The surface covered by this nanobody on its target, single-stranded DNA-binding protein, spans a helix, a strand and the loop that follows the strand. It combines leucine and phenylalanine side chains with positively charged lysine and arginine. All structures and binding effects described here are computed, and none has been measured experimentally.

Target sequence: MNNVVLIGRLTKDPELRYIPQSETAVANFTLAVDRPLAKEKTADFIRIVAFGKTAELCERFLVKGRLVGVQGRIQTGSFKAQSGETKYTTEVYADRVEFLEWGDKGGSDNEERKTKPSQMIPEGFQALEDDDDIPF

Starting nanobody sequence: QVQLVESGGGLVQSGDSLRLSCTASGRTFGLILMGWYRQAPGKRRELVADILRNGGTKYADSVKGRFTISRDNTKDTVYLQMNSLKPEDTAVYYCNAFDQRLNEDYWGKGTQVTVSS

Predicted structure:
């Protein structure tokens, strides 16, 4: 059984690309996930990969700072660095992405969120401690 | 497993308005996204507007300010209000819906919109 559920905010806009032969969309982004019990304000930075239509939705509807839920699987990998050293990677392959905030792409979604909080939040997602602790 | 039925297309004059609707039936619970694409003769199909179940919307630049997408989740129906229509909007308009859990994309048969000058 390999299942991960995360709620966090994007550190940058998603990067979208297409696999040449299949034309399958691939979206890459990183979530900042706050540690709820840490004495210091810290976050874990977790790489997310989405495929297909879900990837296109991520690029279309997500921007830096957007709150999102991700359900997926941990995928590990490795590669050789230029130094010859083997480097290991850990990513979450998204099976499902929940869009917890909305607004115009690249605009003032923080301002819109402040003026229209909690509108259209899916029932499975509640206000989180990171809403109170997010520095931005 | 999901069927999409469009309605509301037709022939109108430049500057007129039309309202398209599309109703989904079948296993509709998982449809996170509904939207509209269009295809004019000799061109590829292009996105017009999308709407998420939570109400988030996106529009093609060519229709911003003129078209409005909306969604009634209780009726599994998506609407496209098209105002200030131009001859360039002439196309077959296709309803699209996406089930994220099944990774399945559904398409309607399309409805013709023709805008005469």
């Amino acid at each position: 059984m390999n299942n991960v559920v995360l709620i966090g905010r994007l550190t940058k806009d998603p990067e979208l690309r297409y696999i040449p032969q299949s034309e399958t969309a691939v979206a890459n982004f990183t979530l900042a996930v706050d540690r709820p019990l840490a004495k210091e304000k810290t976050a874990d930075f977790i790489r997310i990969v989405a495929f297909g239509k879900t990837a296109e939705l991520c690029e279309r509807f997500l921007v830096k700072g957007r709150l999102v839920g991700v359900q997926g699987r941990i995928q590990t990998g490795s590669f050789k660095a230029q130094s010859g050293e083997t480097k290991y990677t850990t990513e979450v392959y998204a099976d499902r992405v929940e869009f917890l905030e909305w607004g115009d792409k690249g605009g003032s979604d923080n301002e819109e969120r402040k003026t229209k909080p909690s509108q259209m939040i899916p029932e499975g997602f509640q206000a989180l401690e990171d809403d109170d602790d997010i520095p931005f | 497993q999901v069927q999409l039925v469009e309605s509301g297309g037709g022939l109108v004059q430049s500057g007129d308005s039309l309202r398209l609707s599309c109703t989904a039936s079948g296993r509709t619970f998982g449809l996170i996204l509904m939207g509209w694409y269009r295809q004019a003769p000799g061109k590829r199909r292009e996105l017009v507007a999308d709407i998420l179940r939570n109400g988030g919307t996106k529009y093609a630049d060519s229709v911003k300010g003129r078209f409005t997408i909306s969604r009634d989740n209780t009726k599994d129906t998506v609407y496209l209000q098209m105002n200030s229509l131009k001859p360039e909007d002439t196309a077959v308009y296709y309803c699209n819906a996406f089930d994220q859990r099944l990774n399945e994309d559904y398409w309607g048969k399309g409805t013709q919109v023709t805008v005469s000058s």

Numbering runs sequentially along each chain and follows no antibody scheme. Initially, binder Ile32, Leu33, Leu52 and Phe98 cover the hydrophobic target residues Leu57, Phe61 and Phe99, while binder Asp50 and Asp105 pair with target Arg60 and Lys53. Each round mutates the parent, the best design so far, and is judged against it.

Round 1 makes T57A in CDR2, where the threonine only grazes target Phe61. The variant is predicted to bind more tightly and becomes the parent. Ala57 is just as marginal a neighbour of that ring, so the contacts do not explain the gain.

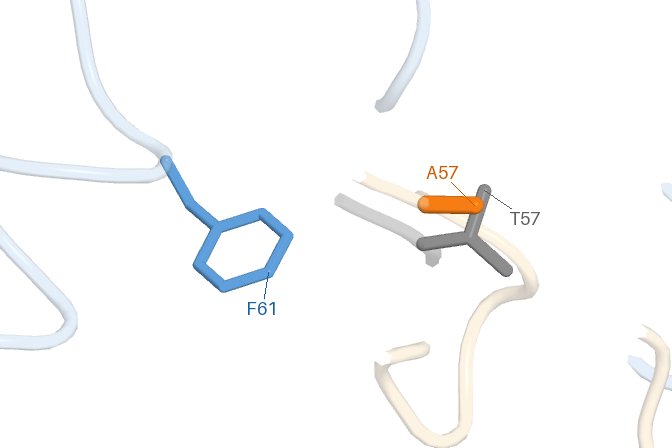
T57A beside target Phe61, with the old side chain in gray, the new one in orange and target residues in blue. Throughout, dashed lines are the polar contacts of just the one model drawn; the text goes by what most predictions agree on, which may be fewer bonds.

Round 2 tests I32L in CDR1, at an isoleucine that rests on Phe99 of the target strand. Predicted affinity decreases, and Ile32 stays. Leucine reaches the same ring, so any penalty may come from a subtler effect of moving the side chain's branch point.

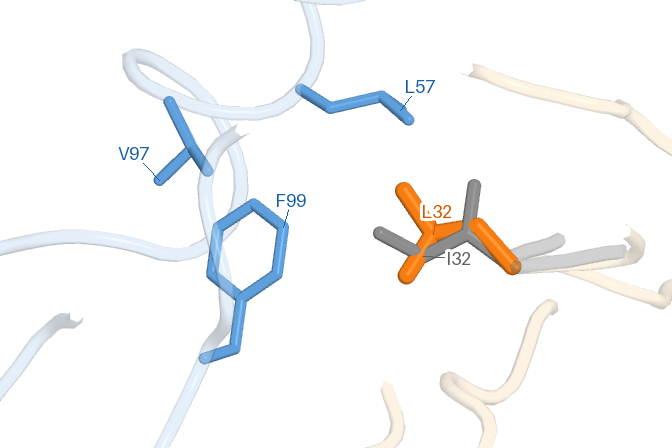
I32L with target Leu57, Val97 and Phe99.

Round 3 combines N54A and G56S in CDR2. Asn54 hydrogen-bonds to the backbone of target Phe99, and Gly56 lightly contacts target Phe61 and Trp102. The pair is expected to reduce affinity and is not kept. The nanobody shifts and the hydrogen bond disappears, leaving Ala54 brushing target Asp104, and Ser56 brushing target Arg60, Asp104 and Gly106. Losing an anchor on the strand is a plausible cause, but the effects of the two mutations cannot be separated.

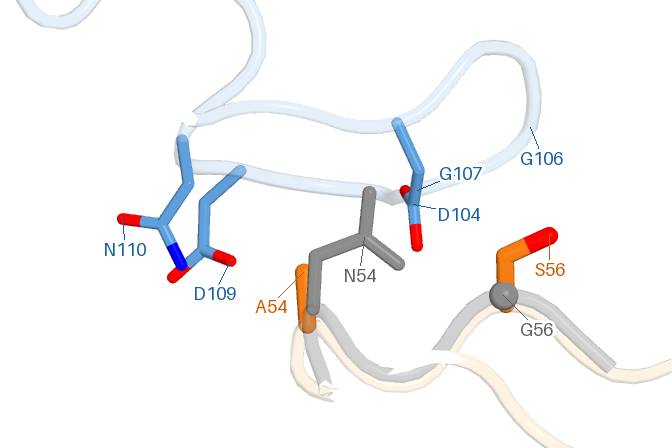
N54A and G56S near target Asp104, Gly106 and Gly107, with the old binder superimposed on the new pose.

Round 4 introduces G55F at a CDR2 glycine in faint contact with target Trp102. This variant is predicted to bind more weakly, so the parent stands. The new ring lies against target Phe99, Glu101 and Trp102, but the pose moves and binder Asn54 loses its backbone hydrogen bond. The added packing may not compensate for that bond, or for the conformational freedom of glycine.

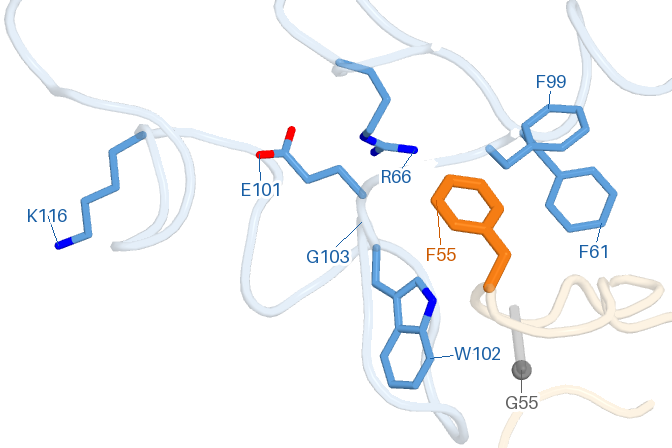
G55F among target residues including Phe99, Glu101 and Trp102.

Round 5 makes G56M, replacing the glycine that skims target Phe61 and Trp102. Predicted affinity is essentially unchanged, and the mutation is not adopted. Methionine packs against both aromatic residues in a shifted pose. The cost of ordering a long, flexible side chain may offset the surface it buries.

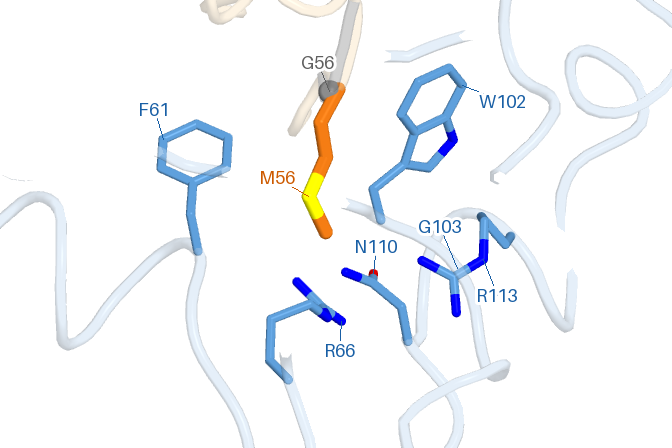
G56M near target Phe61, Trp102 and Gly103, with the old binder superimposed on the new pose.

Round 6 tests L33W in CDR1, where the leucine sits against Leu57 and Phe61 of the target helix. The variant is predicted to bind about as well as the parent, which is retained. Tryptophan keeps both contacts and extends to target Lys53. The site evidently accommodates a large ring without profiting from the additional contact.

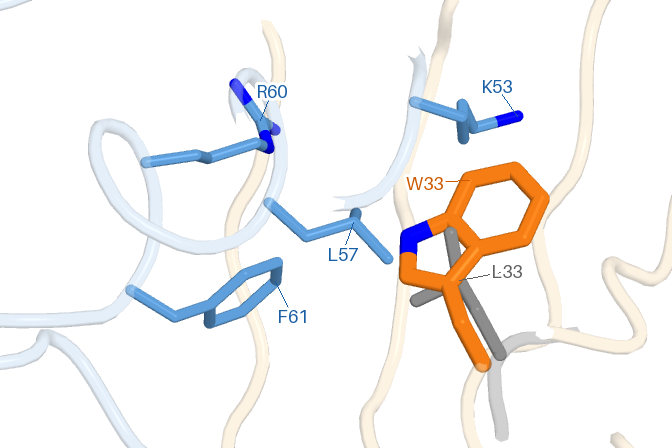
L33W with target Lys53, Leu57, Arg60 and Phe61.

Round 7 introduces L52M at the CDR2 leucine that contacts both Phe61 and Phe99 of the target. Predicted affinity decreases sharply, and Leu52 is kept. The complex cannot be modelled reliably, so no new contacts can be assigned. Because methionine is also hydrophobic, the result suggests that leucine's branched shape matters between these two rings.

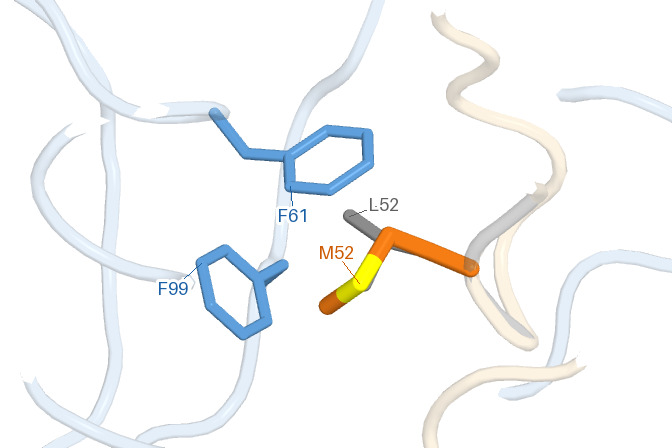
L52M with target Phe61 and Phe99, the variant being placed on the parent's pose.

Round 8 makes L33A, shortening the side chain that lies on target Leu57 and Phe61. The mutation is expected to enhance affinity and joins T57A in the parent. Ala33 retains only the Leu57 contact, but the nanobody shifts so that its framework Leu47 meets target Arg60, and its Asn96 regains a hydrogen bond to target Lys53 seen in the starting design. Bulk is tolerated here, as tryptophan shows, yet a small residue may let neighbouring side chains settle better against the helix.

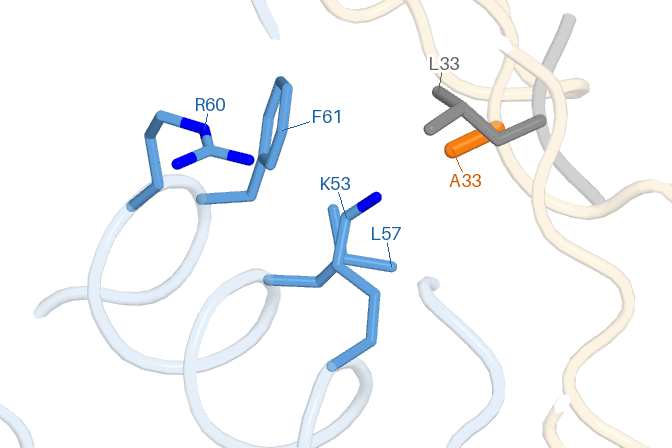
L33A with target Lys53, Leu57, Arg60 and Phe61.

Round 9 reverses a charge in CDR3 with E104R, at a glutamate that has no persistent contact with the target. No appreciable change in affinity is predicted, and the parent stays. Arginine likewise finds no stable partner, which probably explains the indifference. A salt bridge appears elsewhere, between binder Lys58 and target Asp104, without evident benefit.

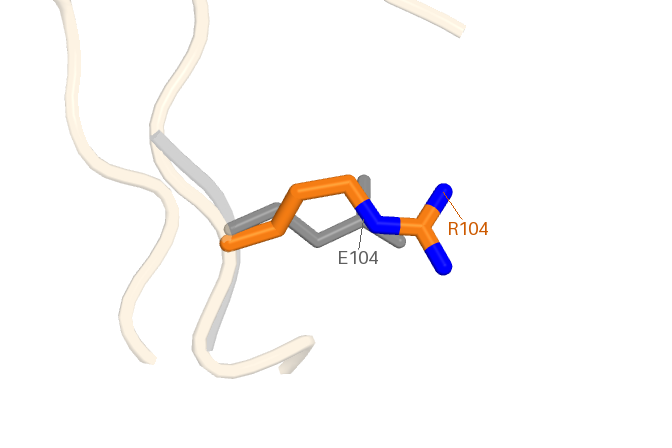
E104R, with no target residue close enough to be drawn.

Round 10 repeats I32L, now next to Ala33, with the isoleucine still resting on target Phe99. Predicted affinity stays about level, and Ile32 is retained. In a shifted pose, leucine contacts target Leu57 as well as Phe99. The contrast with round 2 suggests that a smaller neighbour makes leucine easier to accommodate.

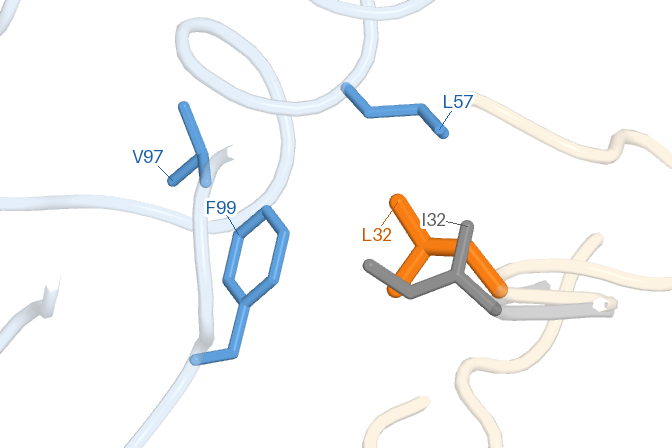
I32L with target Leu57, Val97 and Phe99.

Round 11 tests L52D at the leucine bridging target Phe61 and Phe99. The variant is predicted to bind far more weakly and is discarded. No dependable binding mode emerges. Aspartate is branched but shorter and charged, and stripping water from a carboxylate between two phenyl rings is likely to be costly. Taken with L52M, this points to a need for both hydrophobicity and the appropriate shape.

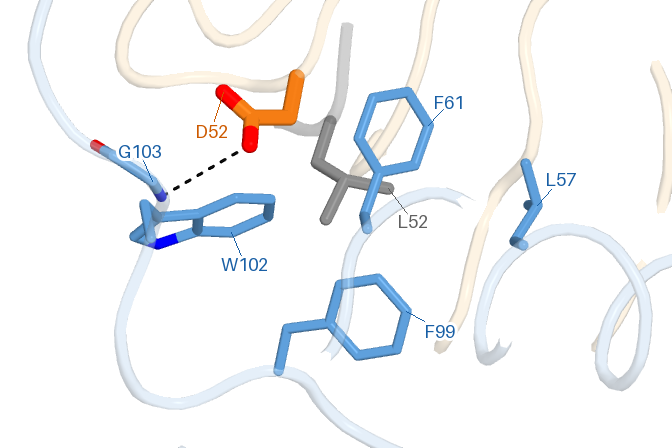
L52D among target residues including Leu57, Phe61 and Phe99.

Round 12 makes D50F in CDR2. The aspartate forms a salt bridge with target Arg60 and lies against both that residue and target Phe61. The mutation is expected to reduce affinity greatly, so Asp50 remains. The variant's placement on the target is too uncertain to describe. Phenylalanine removes the arginine's charge partner and adds considerable bulk, either of which could disrupt the interface.

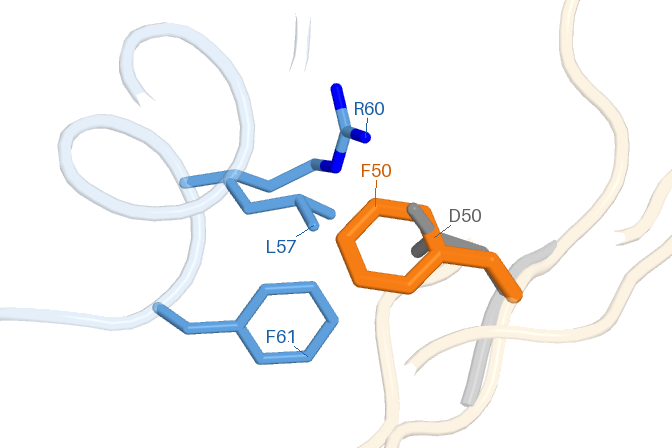
D50F with target Leu57, Arg60 and Phe61, the variant being placed on the parent's pose.

Round 13 pairs I32Y in CDR1 with F98V in CDR3. Ile32 contacts target Phe99, while Phe98 covers target Lys53 and Leu57. A large decrease in predicted affinity follows, and neither mutation is kept. The nanobody adopts a different pose, in which Tyr32 has no lasting target contact and Val98 lies on target Leu57 and Phe61. Enlarging one hydrophobic residue while shrinking another may spoil the fit, though neither can be blamed individually.

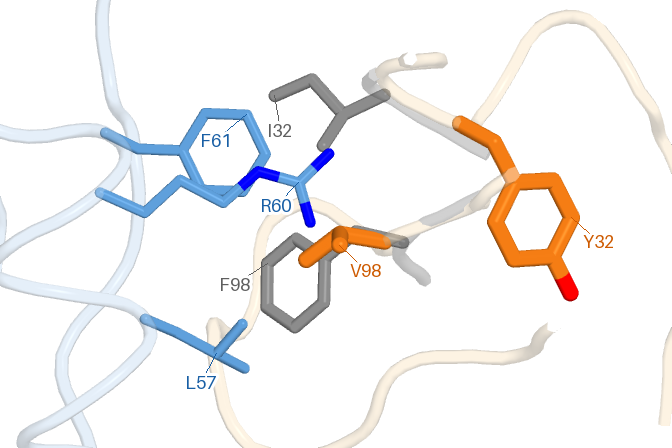
I32Y and F98V with target Leu57, Arg60 and Phe61, the old binder being superimposed on the new pose.

Round 14 combines G56M in CDR2 with D105E in CDR3. In this parent, Gly56 makes only glancing contact with target Phe61, Gly103 and Asp104, and Asp105 forms a salt bridge with target Lys53. Predicted affinity increases, and both mutations are carried forward. Met56 packs against target Phe61 and Gly103, while Glu105 preserves the salt bridge and also lies along the lysine. Binder framework Tyr37 gains a hydrogen bond to the same lysine, and binder Gln100 loses one to target Thr54. Glutamate's longer reach and methionine's added packing may both help. G56M alone makes little difference in round 5, but on another parent, so the credit cannot be assigned.

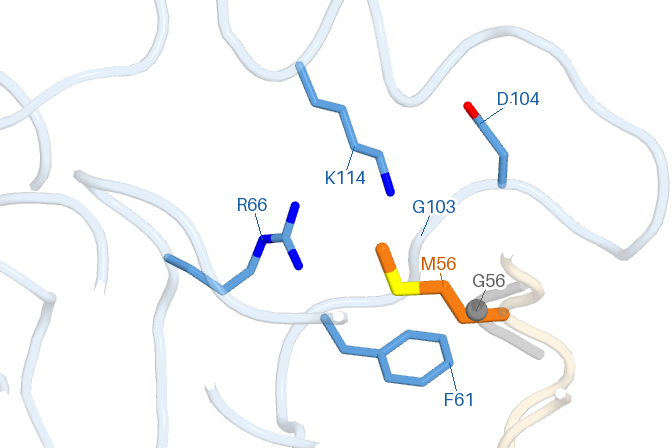
G56M among target residues including Phe61, Gly103 and Asp104.

Round 15 makes K58A at a CDR2 lysine lying against target Arg60 and Phe61. The variant is predicted to bind about as tightly as the parent, and Lys58 stays. Alanine maintains both contacts, suggesting that they depend on the part of the residue nearest the backbone more than on its charged tip.

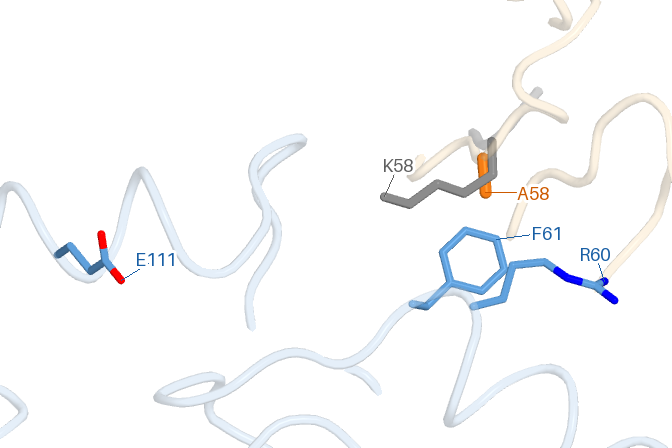
K58A with target Arg60, Phe61 and Glu111.

The best design overall comes from round 14 and carries L33A, G56M, T57A and D105E. It is predicted to bind far more tightly than the starting nanobody, with moderate confidence in the modelled interface.

Final nanobody sequence: QVQLVESGGGLVQSGDSLRLSCTASGRTFGLIAMGWYRQAPGKRRELVADILRNGMAKYADSVKGRFTISRDNTKDTVYLQMNSLKPEDTAVYYCNAFDQRLNEEYWGKGTQVTVSS

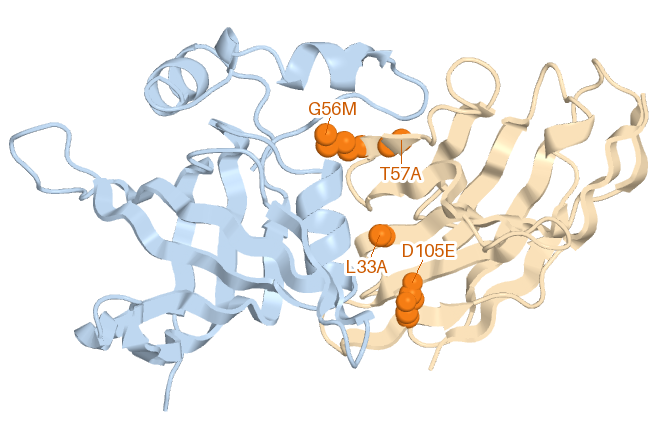
The whole final complex, with the target in pale blue, the binder in pale orange and side chains that differ from the start as orange spheres.

Against this target, the predictions favor closely fitted hydrophobic side chains over target Leu57, Phe61 and Phe99, with acidic partners for the helix's basic residues. On the binder, this means leucine at 52, isoleucine at 32 (or leucine, once 33 is small) and a retained Phe98, together with aspartate at 50 for target Arg60 and an acid at 105 for target Lys53. Glu105 is favored in combination with Met56, and alanine is preferred at binder positions 33 and 57. Binder Asn54 and Gln100 hydrogen-bond to the target strand's backbone and seem worth preserving, although neither is mutated alone.

The predictions disfavor methionine or aspartate at binder position 52, phenylalanine at 50 or 55, and the pairs I32Y with F98V and N54A with G56S. Binder positions 58 and 104 tolerate the substitutions tried. Added contact alone is a poor guide on this surface, since larger side chains at 33, 55 and 56 each touch more of the target without, by themselves, increasing predicted affinity.